Side-chain replacements in an antibody against a mycobacterial head-tail adaptor protein

The target is the head-tail adaptor protein of Mycobacterium avium complex: MPQNPGALAITFNPPGDFVVDKYHTVPASEGASPFTQVGCTKQPISVRDKIDNTAYSEATHKIYTPYNTNTAQISAEWTAVYNGISYRVMGIEITPDDWGRIDFCRFICKQQEG

The starting antibody Fv, with each chain numbered sequentially, is: VH: QVQLQQSGAELVKPGASVKLSCKASGYTFTGKYMQWVKQRPGQGLEWIGEIDLKKGEANYNQKFKGKATLTVDTSSSTAYMQLSSLTSEDSAVYYCANFPKKGQYWGQGTTLTVSS VL: DVVMTQTPLSLPVSLGDQASISCRSSQSYLPNNVELYAHWYLQKPGQSPKLLIYKNSKRASGVPDRFSGSGSGTDFTLKISRVEAEDLGVYFCSQVYLWLLTFGGGTKLEIK

Every structure and outcome here comes from computational prediction, and none has been measured in an experiment.

The first mutant combines VH P100G with VL Y54G. The bottom line is poorer predicted binding than the starting design, which remains the reference. In that design, VH P100 in CDR-H3 makes a backbone hydrogen bond to target W99, while the framework residue VL Y54 lies against target D98 and W99. The mutant cannot be placed reliably, so its contacts are unknown. Glycine plausibly loosens CDR-H3 and strips away an aromatic surface, but the two effects cannot be separated.

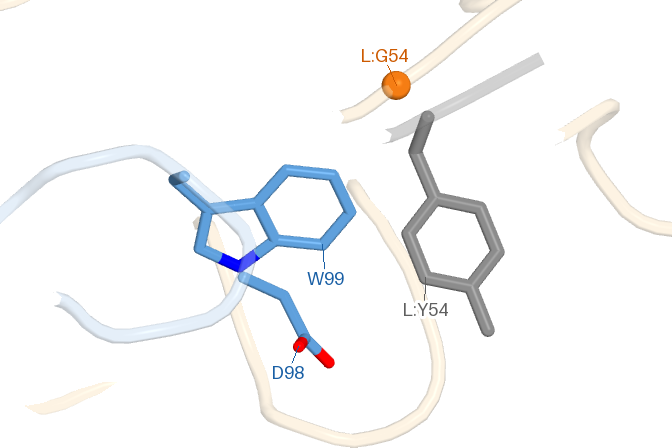
VL Y54G beside target D98 and W99, with the old side chain in gray, the new residue in orange and target residues in blue. Throughout, dashed lines are the polar contacts of just the one model drawn; only those that persist from model to model count as bonds in the text.

For VL V96W, the model expects binding to hold, and the reference keeps valine. This CDR-L3 position touches target W99 and G100, and tryptophan also reaches target R101. Other contacts form with target I102 and D103, but VL N32 and V34 lose target I94, and VL Y54 lets go of target D98. The larger ring seems to fit by trading one set of contacts for another.

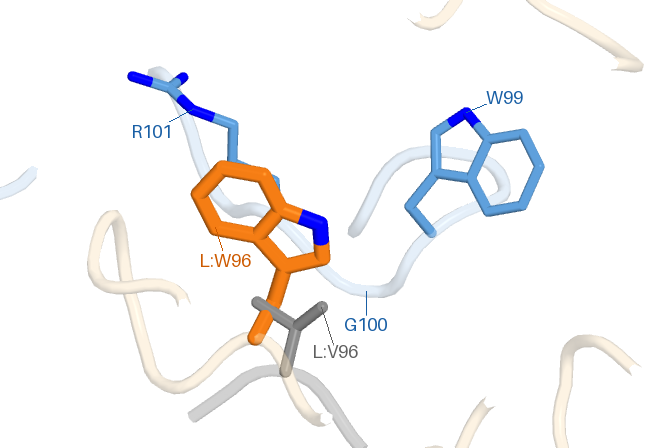
VL V96W with target W99, G100 and R101.

Against the target, VH E50P makes for a far worse predicted binder, and it is discarded. The CDR-H2 glutamate forms a salt bridge with target R101, whereas the mutant has no dependable modelled pose. Losing that charge pair is a likely cause, although proline may also distort the backbone.

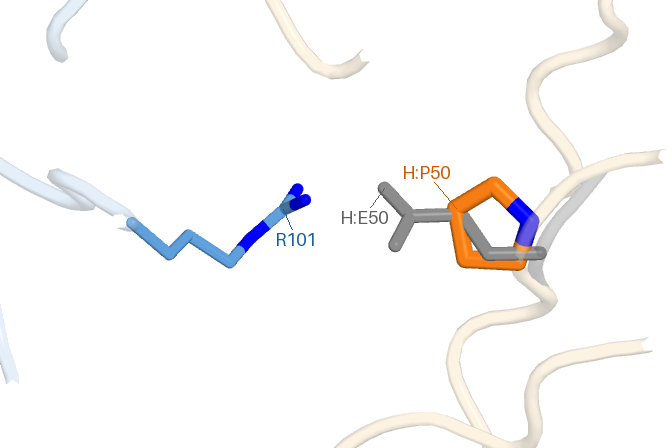
VH E50P near target R101, with the mutant laid onto the reference pose.

If the binder is given VH F99W, it is predicted to bind the target much as before, so the reference stands. Both phenylalanine and tryptophan at this CDR-H3 position rest against target W99. The extra ring finds no new partner, which may be why it adds nothing.

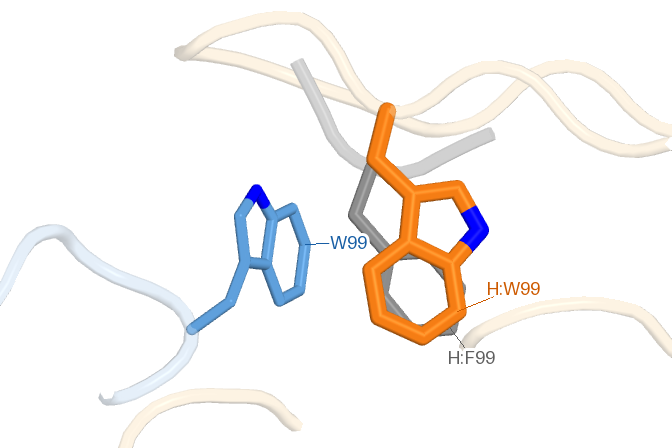
VH F99W next to target W99.

The VL L30Y/L98F pair enhances predicted affinity for the target and becomes the reference. In CDR-L1, VL Y30 keeps leucine's contact with target I102, adds packing against target Y67 and hydrogen-bonds to the backbone of target G100. In CDR-L3, VL F98 retains target Y67 and extends to target N68. Nearby, VL Y37 gains target D98 and VL V96 gains target R101. Broad aromatic rings may cover these loops better than leucines do, though neither replacement can take the credit alone.

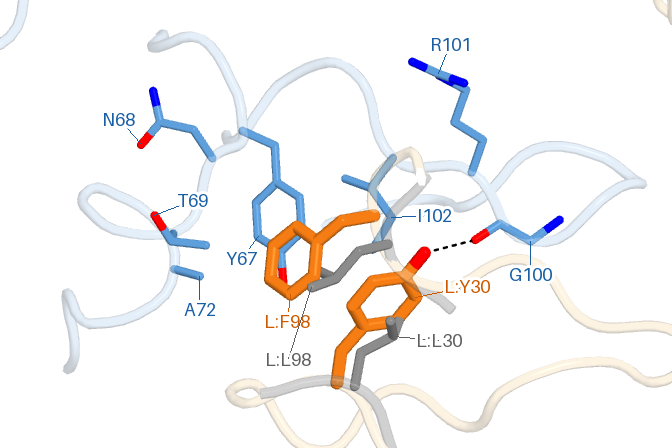
VL L30Y/L98F among target Y67, N68, G100 and I102.

The bottom line on VL L101P is poorer computed binding, so leucine stays. Neither residue at this CDR-L3 position holds a steady contact with the target. Elsewhere, VH Y33 and N59 pick up target Q3 and M1, respectively, while VL N32 loses target I94. Direct contacts do not explain the decline, but proline may reshape the loop and shift how the antibody sits.

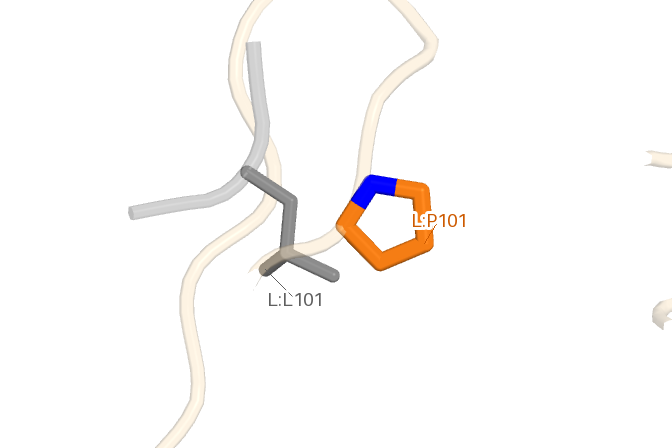
VL L101P, with no target residue close enough to be drawn.

For VH F99M/G103V with VL Y30V, the model expects binding to stay about level, and the reference is unchanged. VH M99 preserves both the packing and the backbone hydrogen bond with target W99, which VH position 103 only grazes before and after. VL V30 gives up the tyrosine's contacts with target Y67, G100 and I102, while VH K102 gains a backbone hydrogen bond to target D98. Either the changes offset one another, or VL Y30 matters less than its contacts suggest.

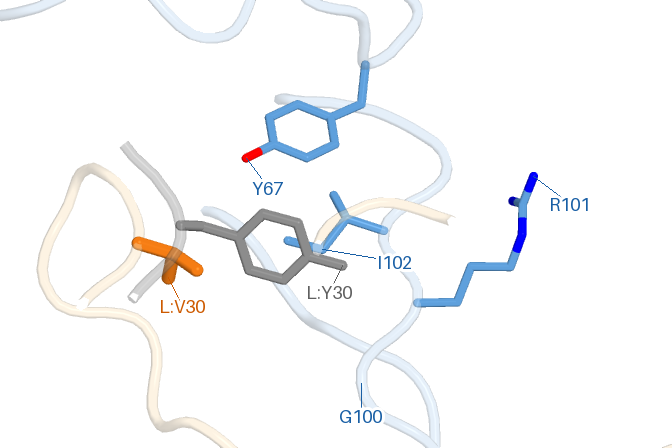
VL Y30V with target Y67, G100, R101 and I102.

Against the target, VL P31S/Y54F makes for a worse binder in the prediction, and neither replacement is kept. Serine at VL position 31 loses proline's contact with target A72, and neighboring VL N32 slips off target I94. VL F54 still meets target W99 but, lacking the hydroxyl, no longer touches target D98. A looser CDR-L1, the trimmed aromatic side chain or both could be responsible.

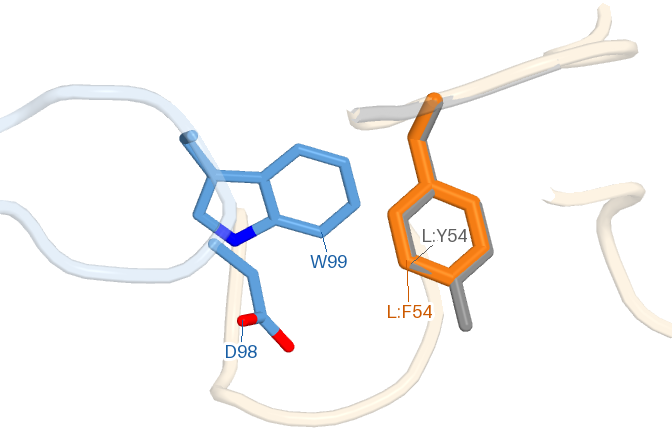
VL Y54F beside target D98 and W99, with the reference laid onto the mutant pose.

If the binder is given VH P100H with VL F98L/W99E, it is expected to bind the target worse, so the reference stays. In the reference, VH P100 makes its backbone hydrogen bond to target W99, VL F98 covers target Y67 and N68, and VL W99 merely brushes target T69 and R101. No trustworthy pose emerges for the mutant. Both mutants that replace VH P100 fare worse, which hints that its rigidity helps, but each carries other replacements too.

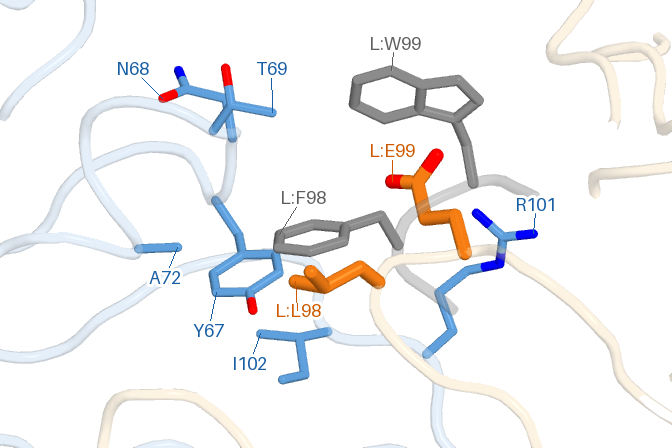
VL F98L/W99E with target Y67, N68, T69 and R101.

The combination of VH F99L and VL N32G/Y37W sharply reduces predicted affinity and is dropped. Beforehand, VH F99 engages target W99, and VL Y37 sits against target D98 and G100. VL N32 hydrogen-bonds to target Y67 and the backbone of target A72, and also touches target I94. Glycine has no amide side chain to offer such bonds, making it a reasonable suspect, but the mutant's placement is too uncertain to show which contacts survive.

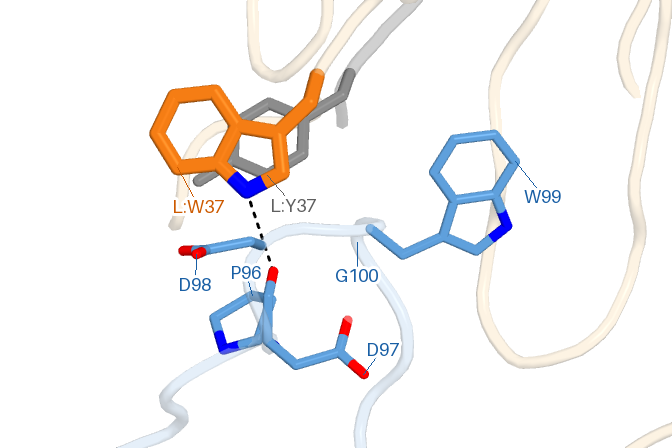
VL Y37W alongside the target loop from P96 to G100.

For VL Y30D/Y37W, the bottom line is that predicted binding is essentially unaffected, and both tyrosines are retained. VL D30 still packs against target Y67 and now hydrogen-bonds to it, but loses target G100 and I102. VL V34 picks up the latter. VL W37 keeps target G100 and exchanges target D98 for W99. Tryptophan is thus tolerated here, suggesting that it does not by itself explain the previous mutant's large decline.

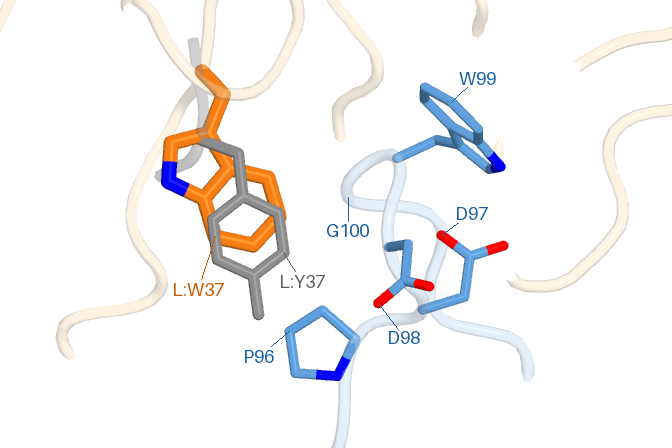
VL Y37W with target P96, D97, D98, W99 and G100.

For VL W99N, the model expects binding to rise, and this mutant becomes the reference. The bulky CDR-L3 tryptophan only skims target T69 and R101. Asparagine both hydrogen-bonds to target R101 and packs against it, while adjacent VL F98 gains target T69. Because this replacement comes alone, the improvement is its own. A compact polar amide probably suits the arginine better than a large, poorly engaged ring.

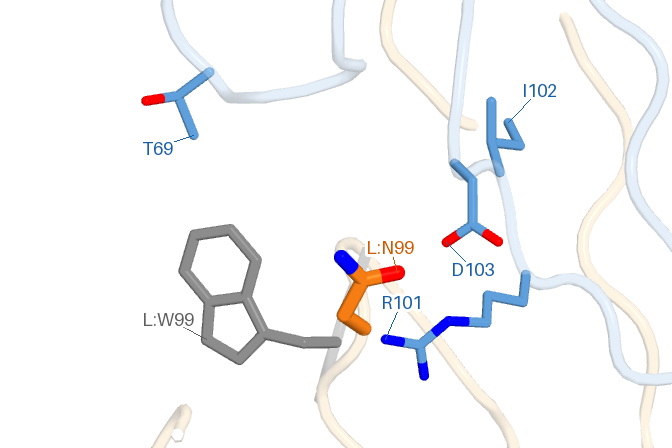
VL W99N near target T69, R101, I102 and D103.

Against the target, VH Q104A with VL Y29R/V96T makes for a better predicted binder, and all three replacements pass into the reference. VH Q104 leans on target W99, which alanine scarcely reaches. VL T96 exchanges valine's packing against target R101 for glancing contact with target W99, G100 and R101. VL position 29 has no lasting target contact in either form. These contacts do not account for the gain, and no single replacement can be credited.

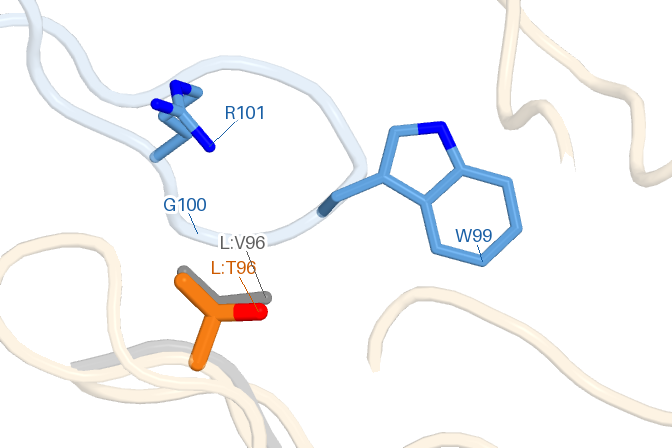
VL V96T with target W99, G100 and R101.

If the binder is given VH K54E with VL N56T, it is predicted to bind about the same, and the reference is kept. These positions, in CDR-H2 and CDR-L2, make no consistent contact with the target before or after. That probably explains why even a charge reversal has so little effect.

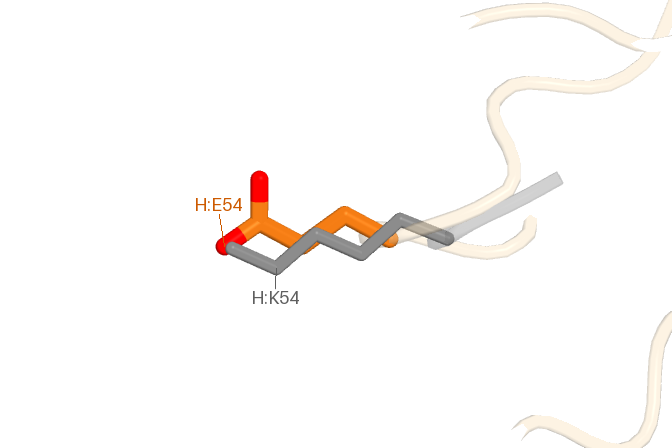
VH K54E, with no target residue within drawing distance.

The best design overall carries VH Q104A and VL Y29R/L30Y/V96T/L98F/W99N. It is predicted to bind far better than the starting design, with moderate confidence in the modelled interface. Its sequence is: VH: QVQLQQSGAELVKPGASVKLSCKASGYTFTGKYMQWVKQRPGQGLEWIGEIDLKKGEANYNQKFKGKATLTVDTSSSTAYMQLSSLTSEDSAVYYCANFPKKGAYWGQGTTLTVSS VL: DVVMTQTPLSLPVSLGDQASISCRSSQSRYPNNVELYAHWYLQKPGQSPKLLIYKNSKRASGVPDRFSGSGSGTDFTLKISRVEAEDLGVYFCSQTYFNLLTFGGGTKLEIK

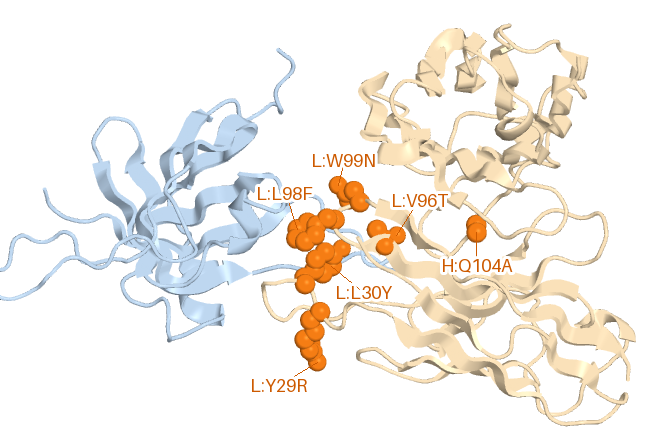
The whole final complex, with the target in pale blue, the binder in pale orange and side chains that differ from the start as orange spheres.

The predictions favor a binder that encloses the target loop around W99. VH F99 and VL H39, L51 and Y54 supply aromatic and nonpolar packing, while VH F99, VH P100 and VL H39 add hydrogen bonds involving backbone atoms. Tryptophan also fits at VH position 99, as does methionine in the combination tried. Complementary charges surround this core: VH E50 pairs with target R101, VH K32 with target D103, and VL K55 with target D98. At VL position 99, a small hydrogen-bonding asparagine is preferred to tryptophan.

On the patch around target Y67, A72 and I94, the predictions favor keeping VL P31, the amide of VL N32 and the nonpolar VL V34, together with the aromatic pair VL Y30 and F98, although VL position 30 accepts other side chains in combination. They argue against proline at VH position 50 or VL position 101 and, less directly, against replacing VH P100 or VL Y54. Extra bulk alone, at VL position 96 or VH position 99, brings no predicted benefit.